# Minibinder variants against a dienelactone hydrolase domain-containing protein

The target is a bacterial dienelactone hydrolase domain-containing protein.

Target sequence: MTTVILFHSVYGLRPFERGVAERLTVAGHEVFTPDLYEGRVASSIEEGFALKEEIGWSTLCERAERAVADLPADAVLGGFSMGAAVAASVWPKRPETAGILFLHSIAEIPANARRGLPVQVHLADPDIFEPADEVAAWRADAERTPVALEVFIYPGAGHIYTDATLVDYDSEAARLTWSRVERCLAAL

Starting binder, the first reference: SRRDRLEFGQDVKILRVVRVRLEEAARARAVLSPGSPEYREYARDSRFNRRLRELLTARIAEALA

A model of the two together, with the target as the first chain:
């Protein structure tokens, strides 16, 4: 049993994230999906970004810090798109994390990352949010850190391909993603 | 700061999307009747997205200064 926190995308906290939490709970984990937008949701990336701007990035990061404060020191940190950057923002303050899940986005690995820490990344390609050359540069940098990195690429899938409510959705890529995430979590 | 670098990364990603959406909306309106609901929806979205483009462009320029 592993404690997992998953931060939502710019869309806010929707039934999608609750469905992912249910899947991982059935797999035997304790899953948290904090609502950084306090009940507000968006119907597009652009509207979601506008909500992020209204709330403020520093406020979102502070909300994320509060959300992790009472979790076990080894809670897995993860997130979807913007949520990956949120997970990355709290990561330096949680050096005992058991693992990192970057879904749909890359984010900076901190200098204090633990040797052998599992970091699992799942990305679409092509993806306007994550151009292949930027992903390649990020991979080169990440491979110089001591983490145990896994990067999975899903050709032809959309940016947030795990979300069945979006046109991005790719059912086979989503199935593979959750299979790999569940395997990673089970091995911790 | 790390927090600032993470926000900058998000800003760049969103600016790329906004630019694509503006180009797509312009192409769609070029073949739609100006009075149609679809045309008006694209026009509304374009006004919203131009404001975002202005915001993001200014913030990225400030961060690079």
């Amino acid at each position: 049993m592993t404690t997992v926190i998953l931060f939502h995308s710019v869309y806010g906290l929707r039934p999608f994230e609750r469905g992912v939490a249910e899947r991982l709970t059935v797999a035997g984990h304790e899953v948290f999906t904090p609502d950084l937008y306090e009940g507000r949701v968006a119907s597009s990336i652009e509207e979601g970004f506008a909500l992020k701007e209204e709330i403020g990035w520093s406020t979102l990061c502070e909300r994320a810090e509060r959300a992790v404060a009472d979790l076990p020191a080894d809670a897995v940190l993860g997130g979807f798109s913007m949520g990956a950057a949120v997970a990355a923002s709290v990561w330096p303050k949680r050096p005992e994390t058991a693992g990192i899940l970057f879904l749909h986005s890359i984010a900076e690995i901190p200098a204090n990352a633990r040797r052998g820490l599992p970091v699992q990344v799942h990305l679409a390609d092509p993806d306007i949010f994550e151009p292949a050359d930027e992903v390649a540069a990020w991979r080169a940098d990440a491979e110089r850190t001591p983490v145990a990195l896994e990067v999975f690429i899903y050709p032809g899938a959309g940016h947030i391909y795990t979300d069945a409510t979006l046109v991005d959705y790719d059912s086979e890529a989503a199935r593979l993603t959750w299979s790999r995430v569940e395997r990673c979590l089970a091995a911790l | 700061s790390r927090r600032d670098r993470l926000e900058f990364g998000q800003d760049v990603k969103i600016l790329r999307v906004v630019r694509v959406r503006l180009e797509e909306a312009a192409r769609a309106r070029a073949v739609l009747s100006p009075g149609s609901p679809e045309y008006r929806e694209y026009a509304r979205d374009s006004r919203f997205n131009r404001r975002l483009r202005e915001l993001l462009t200014a913030r990225i320029a400030e961060a690079l200064a």

Every structure and binding effect described here is computed rather than measured.

## 1. Arg5→Leu

Problem: What would you expect if Arg5→Leu were applied to the binder?

Solution: Expect weaker binding. Arg5, in the binder's first helix, forms a salt bridge with target Glu108. Leucine only grazes that residue, and binder Arg2 loses its own bridge to it, suggesting that this acidic loop needs a positive partner.

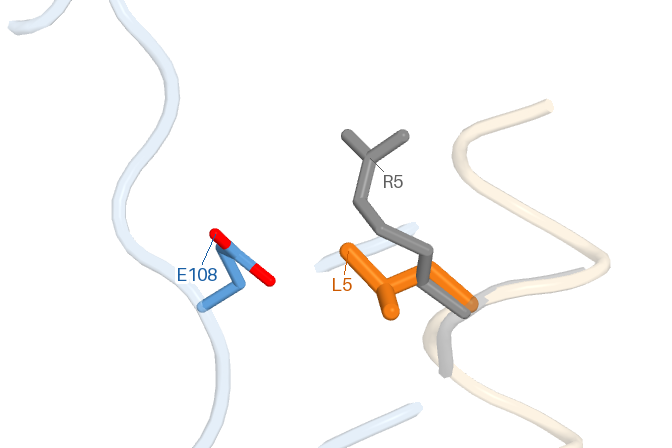
Arg5→Leu beside target Glu108, with the old side chain gray, the new one orange and the target blue. Each close-up shows one of several predicted models, with close polar atoms joined by dashes; the discussion ignores those that don't recur across predictions.

## 2. Lys13→Tyr

Problem: Is the Lys13→Tyr variant better than the reference, worse, or the same?

Solution: Far worse, by prediction. Lys13, in the first helix, hydrogen-bonds to target Ser105 and the Ile106 backbone, lies against Phe129 and pairs with Glu130. The variant cannot be placed reliably on the target. A bulky, neutral ring probably cannot replace lysine's charged tip in this polar site.

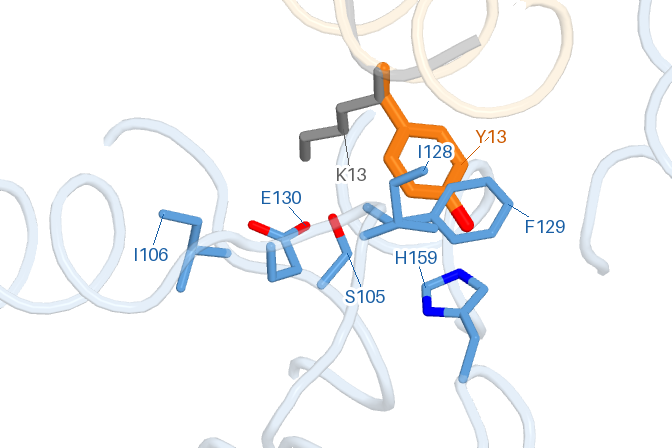
Lys13→Tyr overlaid on the reference pose, near target Ser105, Ile106, Phe129 and Glu130.

## 3. Arg3→Phe

Problem: Suppose Arg3→Phe is introduced. What happens to binding?

Solution: Predicted binding increases greatly, and this variant becomes the reference. Arg3, early in the first helix, hydrogen-bonds through its backbone to target Trp57 and pairs with Glu65, but sits near the positive Lys93. Phenylalanine gives up those bonds while keeping contact with target Trp57, Ser58 and Cys61.

Further along, binder Gln10, Ile14 and Val17 gain contacts with target Trp57, Lys52 and Phe49 respectively, although binder Glu7 loses its salt bridge to Lys52. Relief of charge repulsion and a better-seated helix may explain the gain.

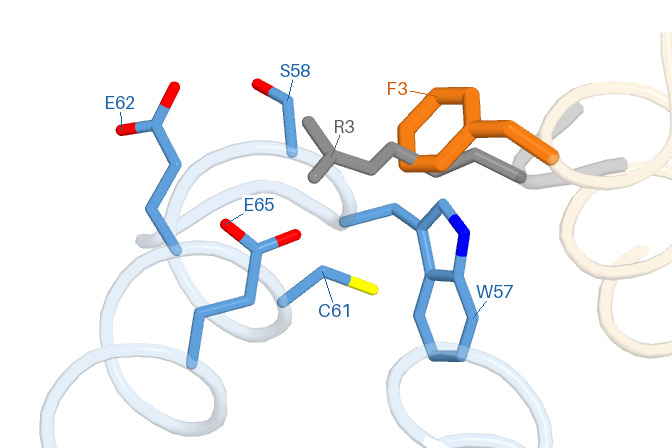
Arg3→Phe among target Trp57, Ser58, Cys61 and Glu65.

## 4. Arg5→Tyr

Problem: Would Arg5→Tyr tighten or loosen the grip on the target?

Solution: It is predicted to loosen it sharply. The mutation removes the charge that pairs with target Glu108, and no dependable bound structure emerges. Both leucine and tyrosine fall short here, which points to charge as the useful property.

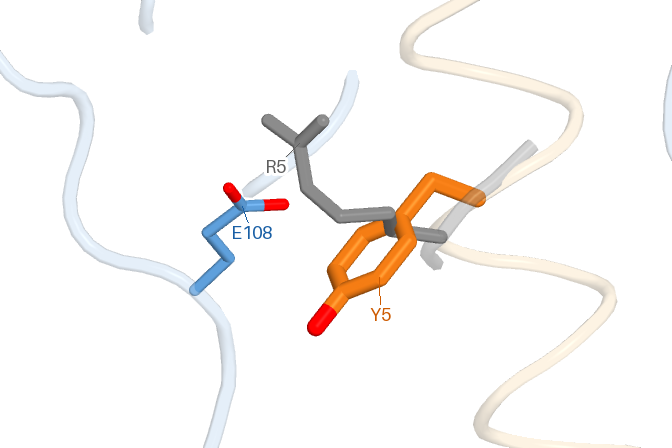
Arg5→Tyr beside target Glu108.

## 5. Asp11→Glu

Problem: Evaluate the effect of Asp11→Glu on affinity.

Solution: Computed affinity decreases steeply. Asp11, in the first helix, lies near the like charge of target Glu53. A longer acid might bring the charges closer, but the variant's placement is too uncertain to confirm this.

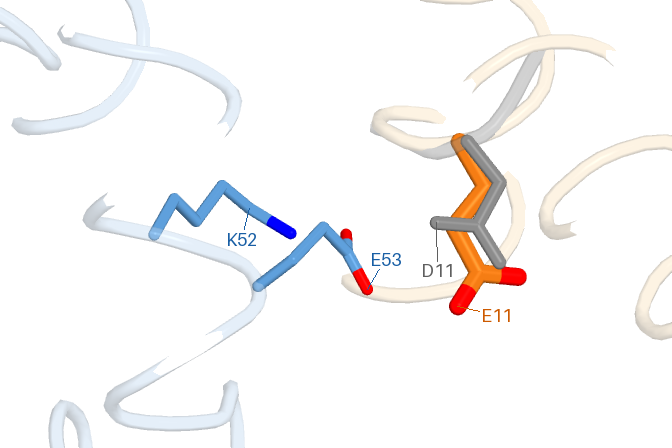
Asp11→Glu overlaid on the reference pose, near target Lys52 and Glu53.

## 6. Arg16→Glu

Problem: If the Arg16→Glu variant were made, would it lose grip on the target?

Solution: Yes, its modelled grip loosens greatly. From the first helix, Arg16 hydrogen-bonds to the backbone of target loop residues Ile128 and Phe129, rests against Pro131 and forms a salt bridge with Glu134. The variant has no convincing binding mode. Glutamate cannot donate those hydrogen bonds and would probably repel Glu134.

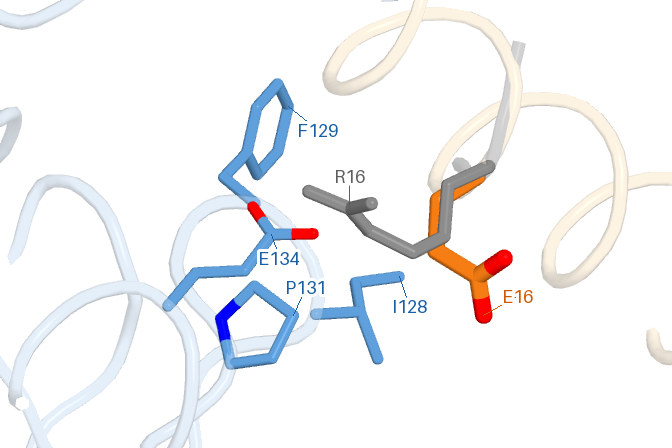
Arg16→Glu overlaid on the reference pose, near target Ile128, Phe129, Pro131 and Glu134.

## 7. Asp45→Leu

Problem: What would you expect from a binder carrying Asp45→Leu?

Solution: Expect stronger binding. Asp45, in the second helix, presses against target Glu46, putting two negative charges together. Leucine keeps the contact without the charge, which likely outweighs the packing lost by binder Phe3 and Val17. The reference now carries Arg3→Phe/Asp45→Leu.

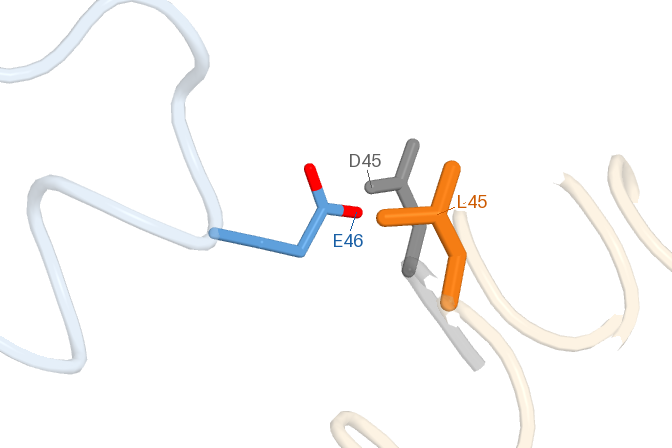
Asp45→Leu beside target Glu46.

## 8. Arg16→Ser

Problem: Does Arg16→Ser bind better than the reference, worse, or the same?

Solution: Much worse, as computed. Serine only brushes target Ile128 and appears too short to reproduce arginine's backbone hydrogen bonds, while having no charge to offer Glu134. Binder Phe3 regains contact with target Trp57 and Ser58, but this does not compensate.

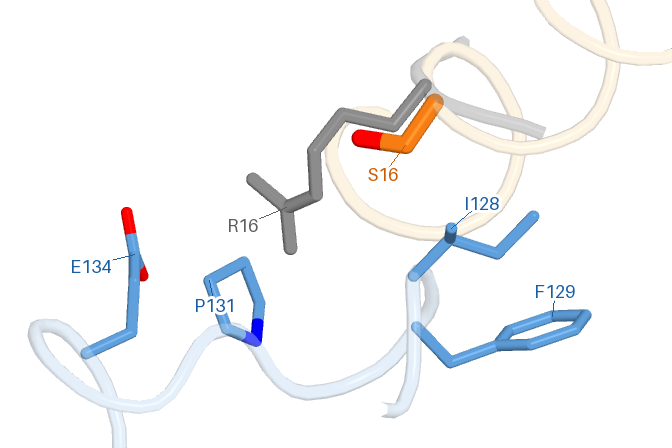
Arg16→Ser near target Ile128, Phe129, Pro131 and Glu134.

## 9. Ile14→Pro

Problem: What happens to binding when Ile14→Pro is introduced?

Solution: Predicted binding decreases sharply. Ile14 sits midway along the first helix, against target Phe49 and Lys52. With proline, the complex cannot be modelled with confidence. Proline lacks the backbone amide hydrogen that a helix uses, so it may distort the binding surface as well as reduce packing.

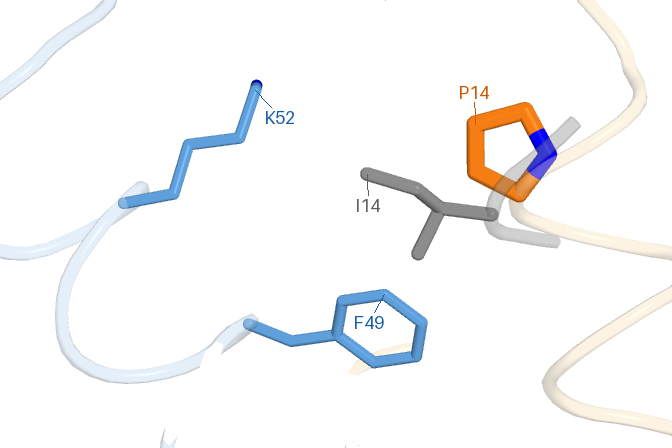
Ile14→Pro overlaid on the reference pose, near target Phe49 and Lys52.

## 10. Arg16→Ile

Problem: Would Arg16→Ile tighten or loosen the binder's hold?

Solution: Loosen it greatly, the prediction says. The variant settles into no reliable position. Isoleucine might seem suited to target Ile128 and Phe129, but arginine bonds to their backbone and to Glu134, which a hydrocarbon side chain cannot do.

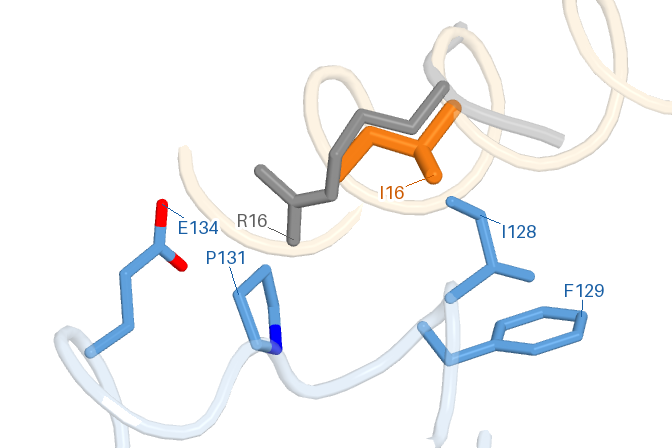
Arg16→Ile overlaid on the reference pose, near target Ile128, Phe129, Pro131 and Glu134.

## 11. Asp11→Asn

Problem: How does Asp11→Asn affect affinity for the target?

Solution: Predicted affinity decreases. Asparagine removes the like charge near target Glu53 and hydrogen-bonds to Lys52, both seemingly helpful. Contacts also shift along the second helix, where binder Leu45 leaves target Glu46, but they do not clearly explain the result.

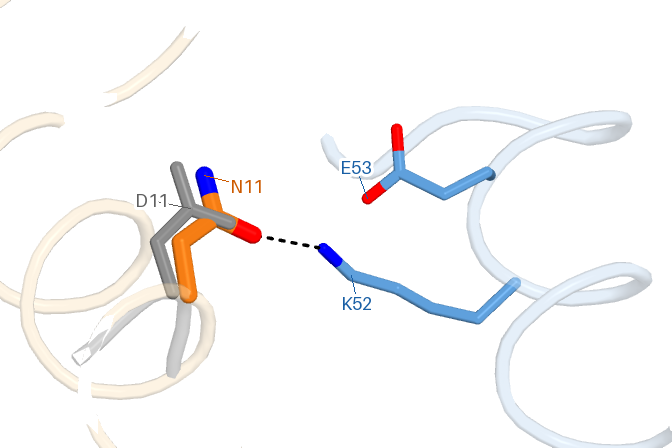
Asp11→Asn near target Lys52 and Glu53.

## 12. Gln10→Arg

Problem: Would a Gln10→Arg variant lose grip on the target?

Solution: Yes, its grip is expected to loosen greatly. Gln10, in the first helix, nestles against target Trp57 and Ala85. The variant yields no trustworthy bound arrangement, perhaps because this largely nonpolar spot cannot accommodate a longer, charged side chain.

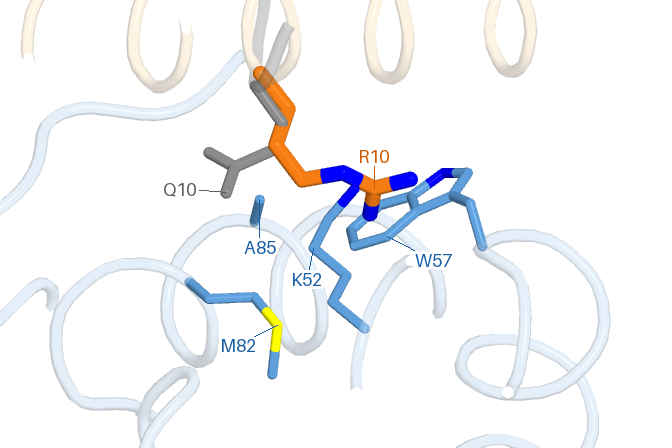
Gln10→Arg overlaid on the reference pose, near target Lys52, Trp57, Met82 and Ala85.

## 13. Leu45→Phe

Problem: What would you expect if Leu45→Phe were applied to the reference?

Solution: Expect weaker binding. Phenylalanine touches target Glu46 as leucine does, and binder Val17 and Arg21 even gain packing. The contacts leave the decline unexplained, though the larger ring may fit less comfortably.

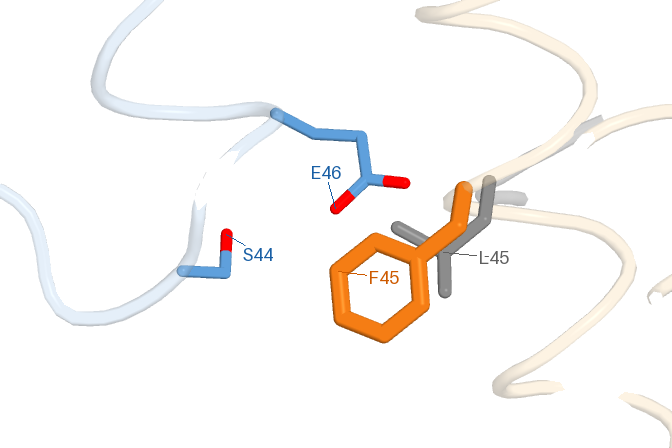
Leu45→Phe near target Ser44 and Glu46.

## 14. Arg59→Leu

Problem: Compared with the reference, is Arg59→Leu better, worse, or the same?

Solution: It is predicted to be far worse. Arg59, late in the second helix, forms a salt bridge with target Glu53 despite the nearby positive Lys52. Leucine hardly reaches Glu53, and binder Arg2 and Phe3 also lose contacts. The bridge seems important, since a new one between binder Asp11 and target Lys52 does not offset these losses.

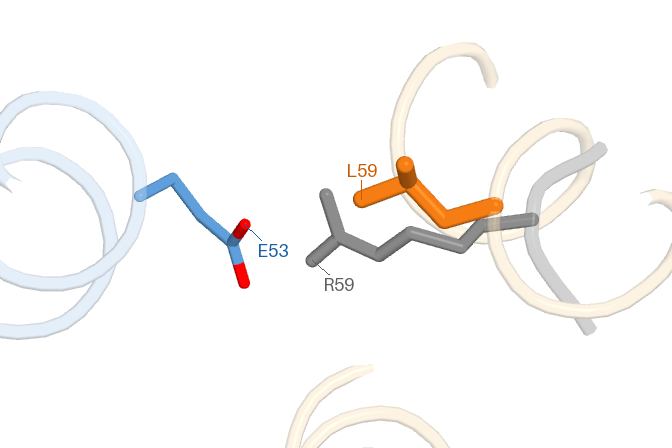
Arg59→Leu beside target Glu53.

## 15. Phe48→Ile

Problem: Suppose the binder receives Phe48→Ile. What happens to binding?

Solution: Modelled binding increases, and the mutation joins the reference. Phe48, in the second helix, lies against target Glu46 and Ala50, whereas isoleucine touches only Glu46. Meanwhile, binder Arg44 gains a salt bridge with target Glu47, and binder Val17 regains contact with target Ile128. The smaller side chain may let neighbouring residues approach more closely.

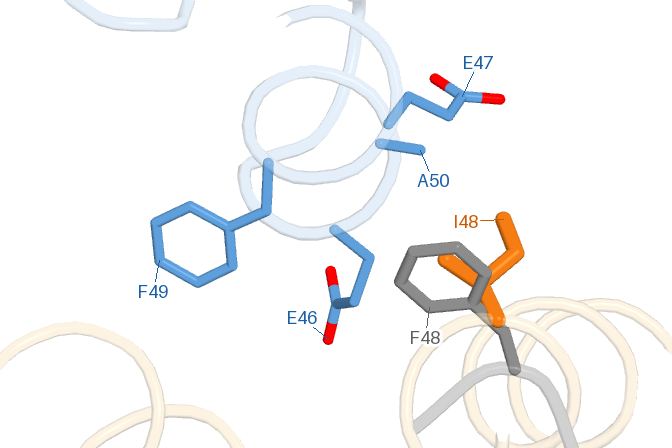
Phe48→Ile near target Glu46, Glu47, Phe49 and Ala50.

## 16. Leu6→Ile

Problem: Would Leu6→Ile tighten or loosen the grip?

Solution: Neither, as the predicted grip is about the same, and the reference keeps Leu6. This first-helix leucine meets target Trp57, Ala88 and Ser89. Isoleucine retains those partners and adds Ala85 and Glu108, so more contacts need not mean a better design.

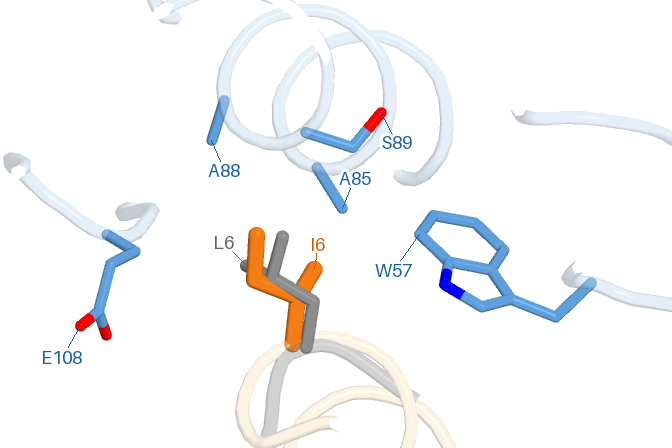
Leu6→Ile among target Trp57, Ala85, Ala88, Ser89 and Glu108.

## 17. Arg16→Trp

Problem: Evaluate the effect of Arg16→Trp on affinity.

Solution: Computed affinity decreases. Tryptophan still touches target Ile128 and hydrogen-bonds to its backbone, but loses arginine's links to Phe129, Pro131 and Glu134. The surviving hydrogen bond may explain why the penalty is milder than with glutamate, serine or isoleucine.

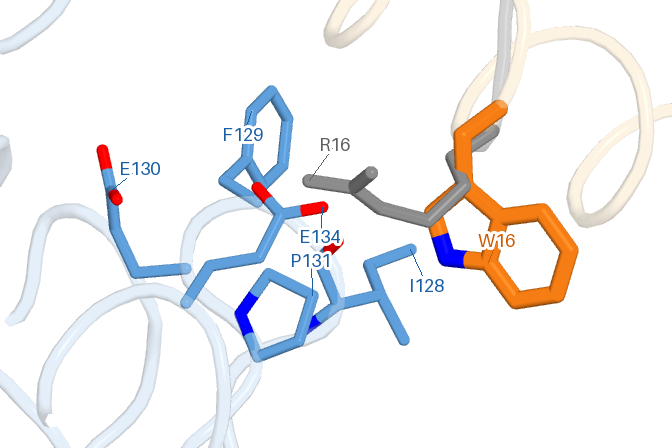
Arg16→Trp near target Ile128, Phe129, Pro131 and Glu134.

## 18. Glu7→Trp

Problem: If the Glu7→Trp variant were made, would it lose grip?

Solution: Yes, its predicted grip loosens. Glu7, in the first helix, rests against target Trp57, while the new tryptophan finds no lasting partner. Binder Leu6 also loses contact with target Trp57, Ala88 and Ser89, suggesting that the large ring unsettles this part of the interface.

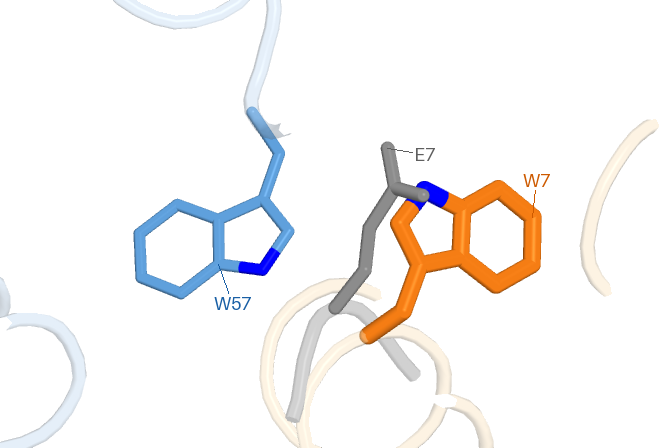
Glu7→Trp beside target Trp57.

## What this target wants from a binder

The best design carries Arg3→Phe/Asp45→Leu/Phe48→Ile. It is predicted to bind far better than the start, and its interface is modelled with confidence.

Final sequence: SRFDRLEFGQDVKILRVVRVRLEEAARARAVLSPGSPEYREYARLSRINRRLRELLTARIAEALA

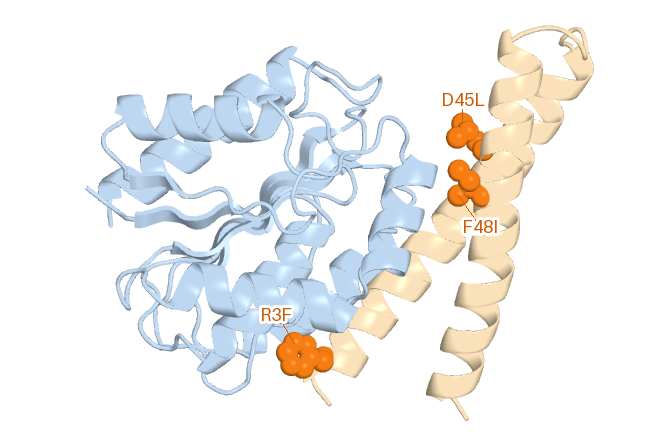
The final complex, with the target pale blue, the binder pale orange and the side chains that differ from the start as orange spheres.

The predictions favor long, positive side chains facing the target's glutamates: binder Arg5 at Glu108, Lys13 at Glu130, Arg16 at Glu134 and Arg59 at Glu53. Lys13 and Arg16 also hydrogen-bond to the backbone of target loops. Binder Arg2, Arg21 and Arg44 add further salt bridges, although no variant tests them directly.

Elsewhere on the binder, the predictions favor nonpolar side chains of suitable size: phenylalanine at position 3 near target Cys61, leucine or isoleucine at 6 against Trp57, isoleucine at 14 against Phe49, and leucine at 45 and isoleucine at 48 beside Glu46. Binder Glu7, Gln10 and Asp11 fare better than the replacements tried.

The predictions argue against removing or reversing the positive charges at binder positions 5, 13, 16 and 59. They also disfavor an acid at 45, aromatic rings at 7, 45 or 48, arginine at 10, proline at 14, and even conservative mutations at 11.